# Tuning a minibinder against a Pseudomonas DUF2513 domain-containing protein

Target, a DUF2513 domain-containing protein from Pseudomonas (possibly one domain of it): MVRDKNFAKSILQFVEMHDQSRGVNTDMAKLALINYPAMGDSFNYHLDLLVGGGYLRREFTADHAQSFLLLTWTGHDLLETL

Starting minibinder, 73 residues: NNSNSPFSERSEEEKANTRKRLQAFKDKIFQKKKKVADLAEKTKDPEKKKQLRKAARSLVEEMKSIESFIESL

Backbone model:
């Protein structure tokens, strides 16, 4: 997999735009941002990079069936440069 | 609608496909909400019943968020 800065930006933008009190549902973000099912792997790859880099925080429900994405301070800063 | 959104660059066919996927996901959330609400109705413990009803309300809020995004495409 190769890092796509435009796709990473799209993920950060989606989370910023659709933020709720609990963040953005990860599955909603994925389904909204992919144009075809095979892009799901690219979404997961970029999400892992953004969470691992501290630009997004991922919070799971107690049963781990769902998670929510929150844009961090450094995530806001990164989005402003992209 | 929003020219700065990555979604504004999509064709009408791509938007339609996105709506279909999100509608299917919303339907899955609806089915989960029904199961949680049915369980809440069967639950006798007042504290557990309250927690299940809160979970059902959260699922309704997720459905509303999905609907709002679909309308914005």
């Amino acid at each position: 997999m190769v890092r796509d800065k435009n796709f990473a930006k799209s993920i950060l933008q989606f989370v910023e735009m659709h933020d709720q009190s609990r963040g953005v549902n990860t599955d909603m973000a994925k389904l909204a941002l992919i144009n075809y099912p095979a892009m799901g792997d690219s979404f997961n790859y970029h999400l892992d990079l953004l969470v691992g880099g501290g630009y997004l925080r991922r919070e799971f429900t107690a049963d781990h069936a769902q998670s929510f994405l929150l844009l961090t301070w450094t995530g806001h800063d990164l989005l402003e440069t992209l | 609608n929003n020219s700065n959104s990555p979604f504004s660059e999509r064709s009408e066919e791509e938007k339609a496909n996105t709506r279909k996927r999100l509608q299917a996901f919303k339907d899955k959330i609806f089915q989960k909400k029904k199961k949680v609400a049915d369980l809440a109705e069967k639950t006798k413990d007042p504290e557990k019943k309250k927690q299940l009803r809160k979970a059902a309300r959260s699922l309704v809020e997720e459905m509303k968020s999905i609907e709002s995004f679909i309308e914005s495409l």

The site centres on a helical stretch of the target that exposes M28, L31, A32 and L33, with F14 and H18 nearby. The starting binder covers this largely nonpolar surface with L22 and F25 from helix 1 and I66 and F69 from helix 2. Its N-terminal loop adds packing through P6 and F7, while its R10 and R21 form hydrogen bonds with the target's backbone.

All structures and binding effects here come from computer modelling, not from measurement. Each step tests a substitution in the working design, meaning the best one so far.

## The N-terminal loop and helix 1

What happens when E14D shortens an acidic side chain in binder helix 1?

Prediction: The variant performs about the same as the starting design in silico. Glutamate and aspartate both merely graze target N35. A hydrogen bond appears elsewhere, between binder S65 and target Q20, without evident benefit, and E14 stays.

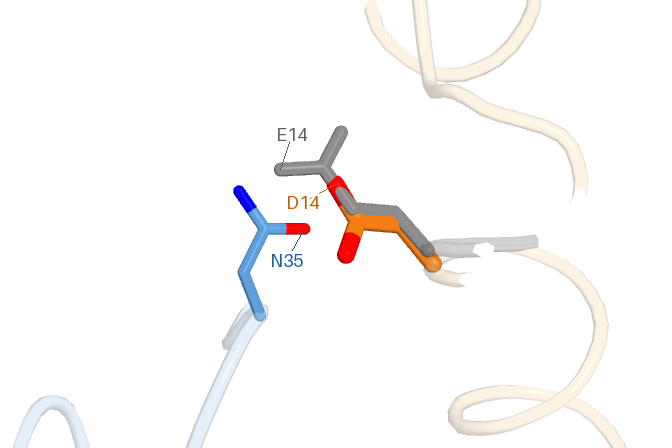
E14D beside target N35, with the old side chain in gray, the new one in orange and the target residue in blue. In every panel, a dashed line is a polar contact in that particular model; some don't hold up in repeat predictions, and the text doesn't count them.

How does N4M, a nonpolar substitution in the binder's loop, fare?

Prediction: Modelled binding is essentially unchanged, so N4 stays. The asparagine only brushes target Q13, and methionine finds no lasting partner. Added packing of binder R21 against target L31 makes no apparent difference.

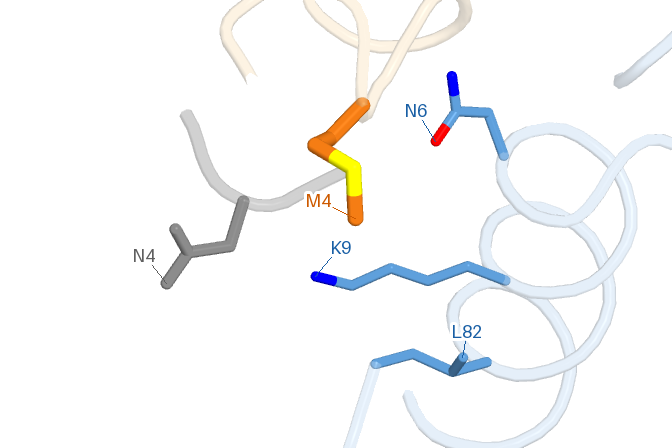
N4M with target N6, K9 and L82, the old binder laid onto the new pose.

What does F7H, a smaller and more polar ring in the loop, do?

Prediction: It is level with the working design in silico and is not kept. Phenylalanine rests against target F14, A32 and L33, whereas histidine holds no stable contact. Binder R10 also loses its hydrogen bonds to target N35 and the L33 backbone, and binder R21 trades its bond to target L31 for packing. These interactions seem to matter less than the structure suggests.

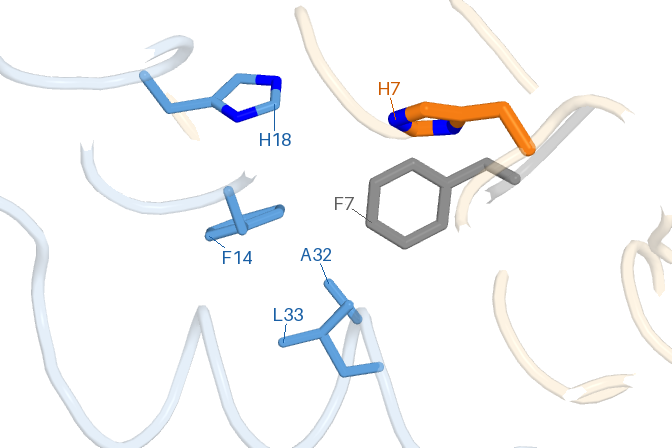
F7H with target F14, H18, A32 and L33.

What if F25W enlarges the aromatic ring in helix 1?

Prediction: This is predicted to weaken binding greatly, and F25 stays. Phenylalanine lies across target N25, D27, M28 and L31, but with tryptophan the binder cannot be placed reliably. The larger ring may not fit, though the uncertain structure cannot confirm that.

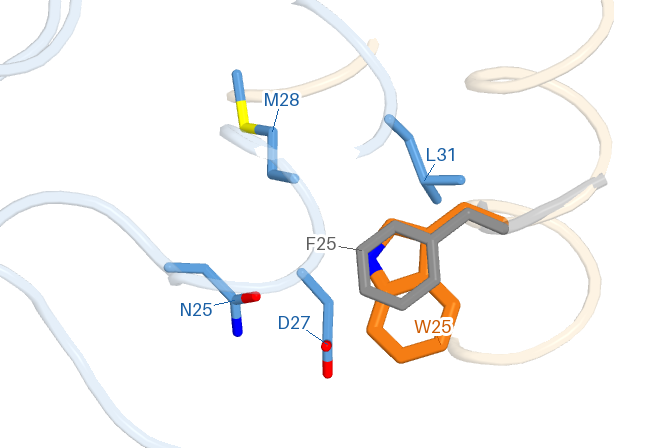
F25W with target N25, D27, M28 and L31.

How does L22K, which puts a positive charge in helix 1, perform?

Prediction: It underperforms by a wide margin in silico and is dropped. Leucine nestles against target M28, L31 and A32, while the lysine variant has no trustworthy binding arrangement. A likely cause is the cost of burying a charge among nonpolar side chains.

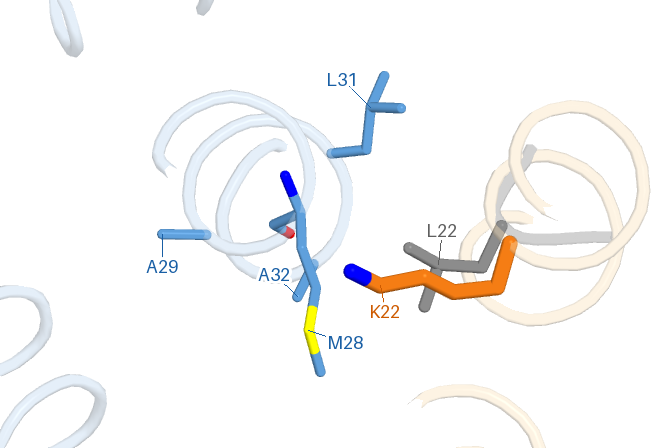
L22K laid onto the earlier design's pose, with target M28, A29, L31 and A32.

Back in the loop, what comes of adding a hydroxyl with F7Y?

Prediction: Computed binding hardly moves, and F7 stays. Tyrosine gives up phenylalanine's packing and only skims target L33. Binder P6 leaves target S10, and binder R10 again loses its bonds to target L33 and N35. Taken with F7H, this suggests that close packing at position 7 is dispensable.

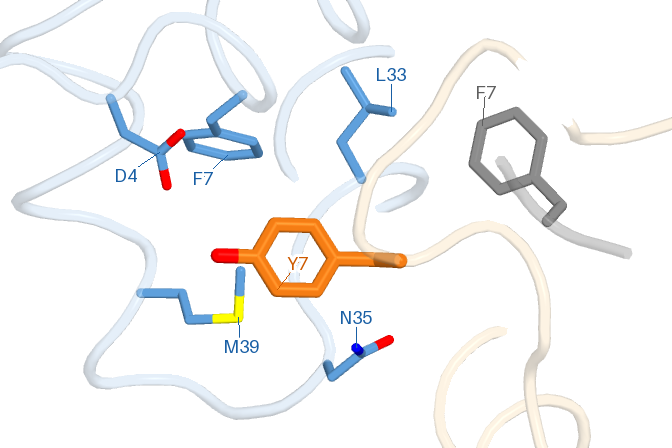
F7Y with target D4, F7, L33, N35 and M39, the old binder laid onto the new pose.

What about L22F, an aromatic ring in place of the helix 1 leucine?

Prediction: A large loss of binding is predicted, so L22 stays. As with lysine, leucine's fit against target M28, L31 and A32 gives way to a complex that cannot be modelled with confidence. Being nonpolar is apparently not enough here, and size and shape probably count too.

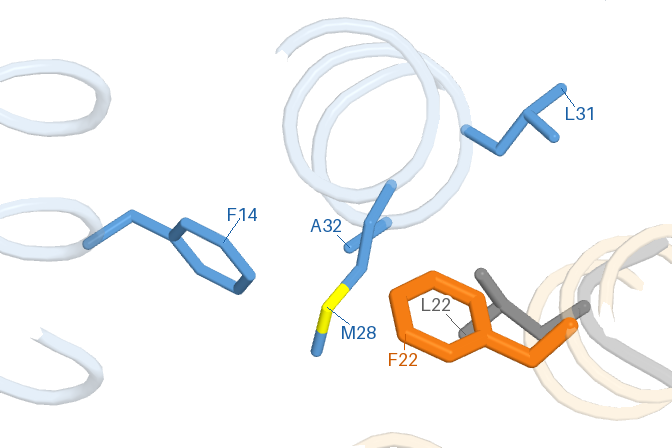
L22F laid onto the earlier design's pose, with target F14, M28, L31 and A32.

## The face of helix 2

What follows when E62T puts a short, neutral side chain in helix 2?

Prediction: The variant far outperforms the working design in silico and replaces it. Glutamate leans on target F68, whereas threonine packs against target N25 and forms a hydrogen bond with target Q66. Binder S58 also gains a hydrogen bond to Q66, and binder L59 packs against it. The smaller side chain plausibly lets this part of the helix settle against the target's loop.

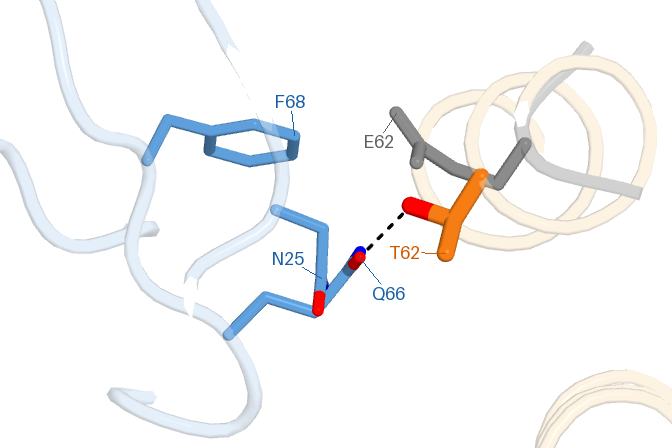
E62T with target N25, Q66 and F68.

With T62 in place, how does F69I, further along helix 2, fare?

Prediction: It is predicted to weaken binding sharply and is discarded. Isoleucine keeps phenylalanine's contacts with target F14, H18 and M28 but misses A32. Other contacts shift too: binder L22 loses target M28 and binder F7 loses target L33, while binder T18 gains target A32. The broad ring may be needed to span this patch and seat its neighbours.

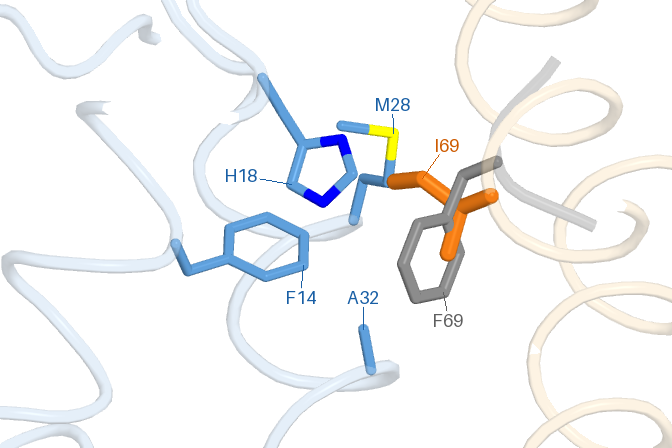
F69I with target F14, H18, M28 and A32.

## Around the nonpolar patch

What is the effect of R21Q, which swaps a helix 1 arginine for a shorter amide?

Prediction: The variant underperforms in silico, and R21 stays. Arginine bonds to the backbone of target L31 and I34 and packs against I34, while glutamine just brushes L31. Binder L22 also loses target A32. Glutamine probably lacks the reach to donate hydrogen bonds to those backbone carbonyls.

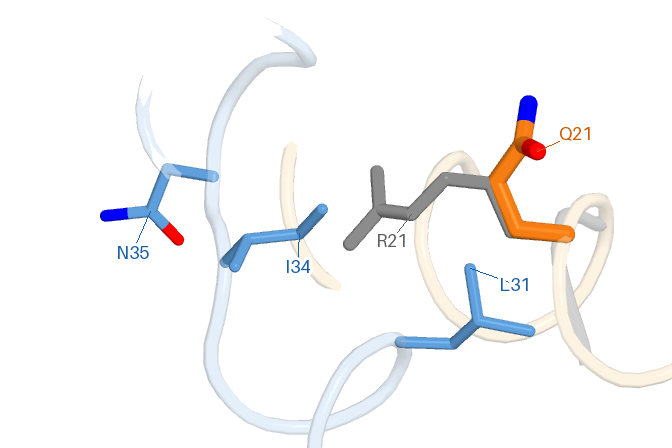
R21Q with target L31, I34 and N35.

And what does R10S do in the binder's loop?

Prediction: Weaker binding is expected, so R10 stays. Arginine's hydrogen bonds to target N35 and the backbone of A32 and L33 disappear, and serine supplies nothing stable. Binder P6 and F69 also lose packing. Since the position 7 variants shed the L33 and N35 bonds without penalty, the cost may lie in losing this anchor entirely.

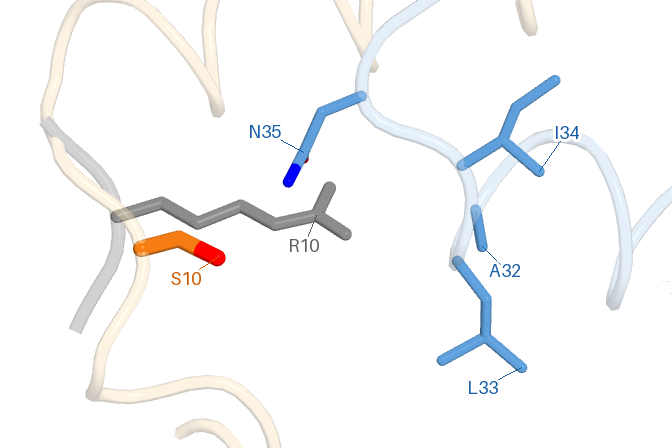
R10S with target A32, L33, I34 and N35.

How does L59V, a smaller nonpolar side chain in helix 2, compare?

Prediction: It underperforms the working design in silico and is set aside. Leucine packs against target Q66, which valine scarcely reaches. The bond from binder S58 to Q66 also goes, as does the contact of binder P6 with target S10. Leucine's length seems useful, and valine is also generally less suited to helices.

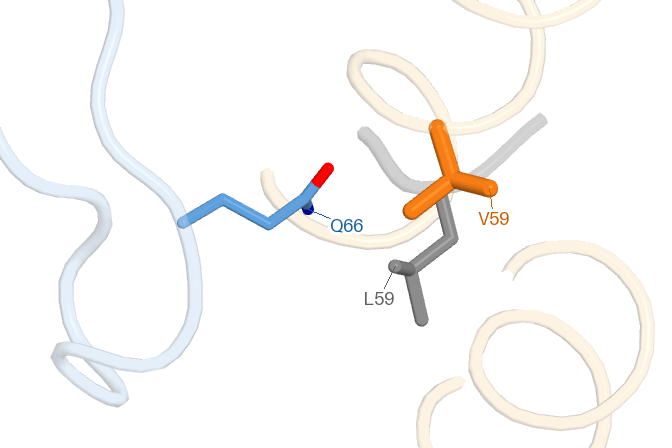
L59V with target Q66.

What if S3K adds a positive charge near the binder's N-terminus?

Prediction: No real change in binding is predicted, and S3 stays. Serine makes only glancing contact with target M17 and lysine has no consistent partner, so there appears to be little to lose.

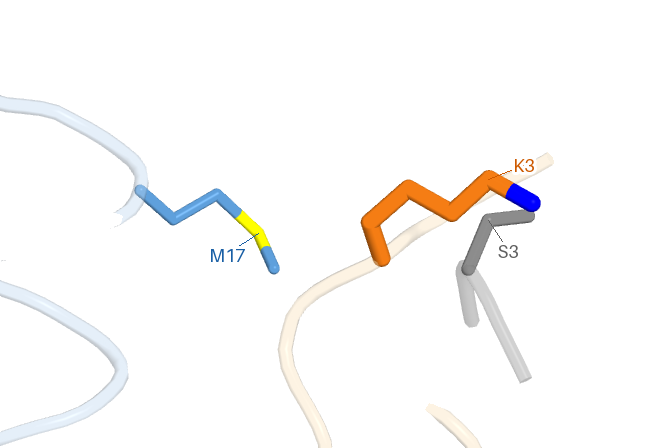
S3K with target M17, the old binder laid onto the new pose.

## Polar positions on helix 2

What does S65E, which adds a negative charge to helix 2, bring?

Prediction: It is predicted to strengthen binding, and it joins E62T in the working design. Serine only grazes target Q20 and M28, while glutamate packs against Q20 and forms a salt bridge with target R22. That arginine also gains a salt bridge and packing with binder E61, and a hydrogen bond to the backbone of binder S58. Engaging it appears to outweigh some lost packing by binder L22, T62 and F69.

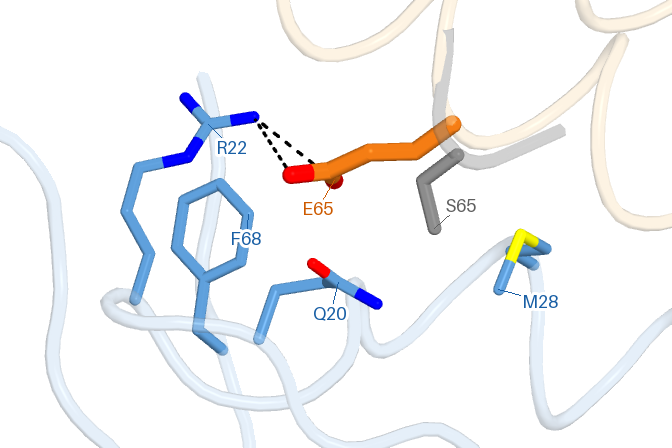
S65E with target Q20, R22, M28 and F68.

What happens when E61Q removes a charge one helical turn away?

Prediction: The variant ties with the new working design in silico, and E61 stays. Glutamine gives up the salt bridge with target R22 but still packs against it and adds a hydrogen bond to target S21. Binder F69 regains target M28. These gains may offset the loss, or binder E65 may supply enough charge alone.

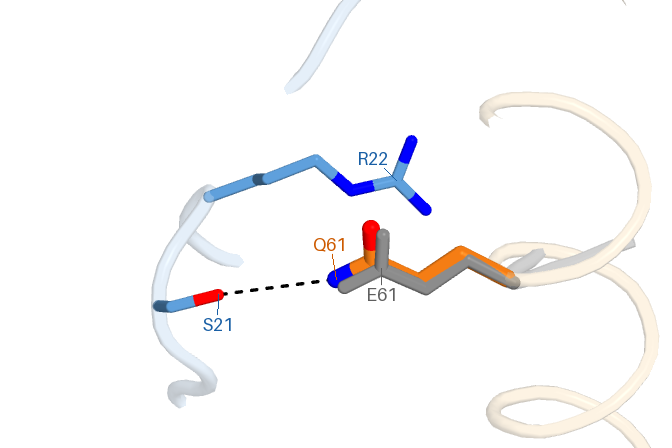
E61Q with target S21 and R22.

## The N-terminus and the face of helix 1

How does S3P, which stiffens the start of the loop, perform?

Prediction: It is neutral in silico and is not adopted. Neither serine nor proline holds a contact with the target, which fits the indifference to lysine here.

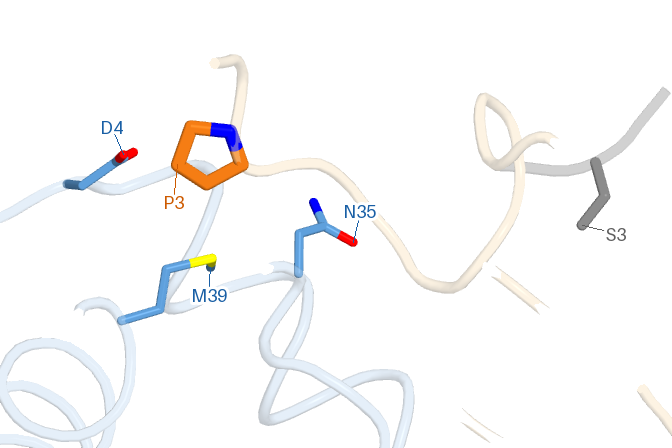
S3P with target D4, N35 and M39, the old binder laid onto the new pose.

What about N4G, which makes the next loop position more flexible?

Prediction: Expected binding stays about the same, and N4 remains. Asparagine has no stable target contact in this working design, and glycine has none either.

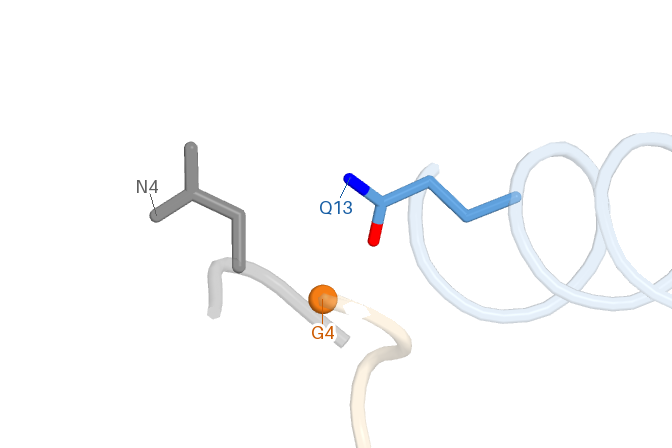
N4G with target Q13.

What does N4H, an imidazole ring at that loop position, change?

Prediction: The variant matches the working design in silico and is not carried forward. Histidine, like asparagine, finds no steady partner. With methionine and glycine also tolerated, this position seems to lie outside the functional interface.

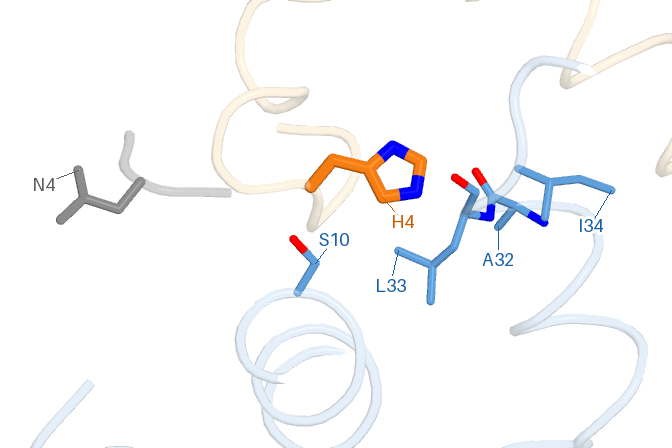
N4H with target S10, A32, L33 and I34, the old binder laid onto the new pose.

What results when F25G removes the side chain from this helix 1 position?

Prediction: The substitution is predicted to weaken binding, so F25 stays. Packing across target N25, D27, M28 and L31 dwindles to a faint touch on L31, and new packing by binder R21, L22 and T62 does not make up for it. Glycine may also loosen the helix. Since tryptophan underperforms too, phenylalanine seems well sized for this surface.

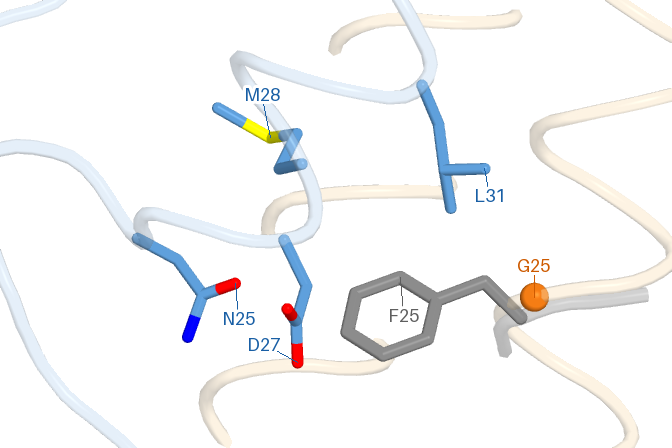
F25G with target N25, D27, M28 and L31.

## The whole interface

The best design overall carries E62T and S65E. It far outperforms the starting design in silico, and its interface is predicted with confidence.

Final design: NNSNSPFSERSEEEKANTRKRLQAFKDKIFQKKKKVADLAEKTKDPEKKKQLRKAARSLVETMKEIESFIESL

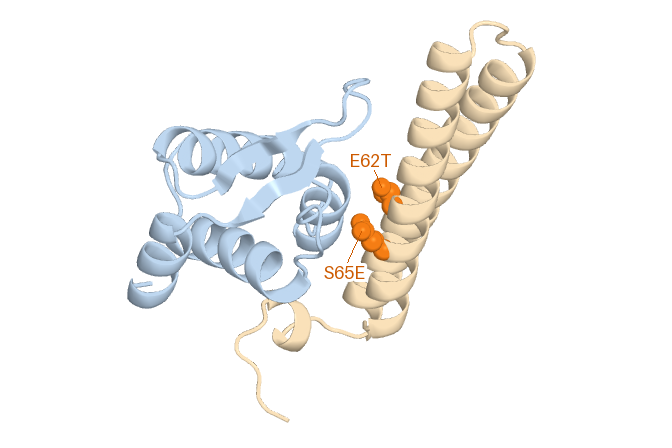
The final complex, with the target in pale blue, the binder in pale orange and the side chains changed by E62T and S65E as orange spheres.

What does this target want from a binder?

The predictions favor a closely fitted nonpolar core: binder L22 against target M28 and L31, binder F25 across target N25, D27, M28 and L31, and binder F69 over target F14, H18 and A32. Beside it, they favor arginines at binder positions 10 and 21, long enough to bond to the target's backbone from L31 to I34.

On helix 2, they favor a small polar threonine at 62 and a leucine at 59 facing target Q66, with a glutamate at 65 to pair with target R22. Binder position 61 accepts glutamate or glutamine, and positions 3, 4, 7 and 14 tolerate the substitutions tried.

The changes they disfavor in the binder are lysine or phenylalanine at 22, a much larger or absent side chain at 25, isoleucine in place of the ring at 69, and shorter side chains at 10, 21 and 59.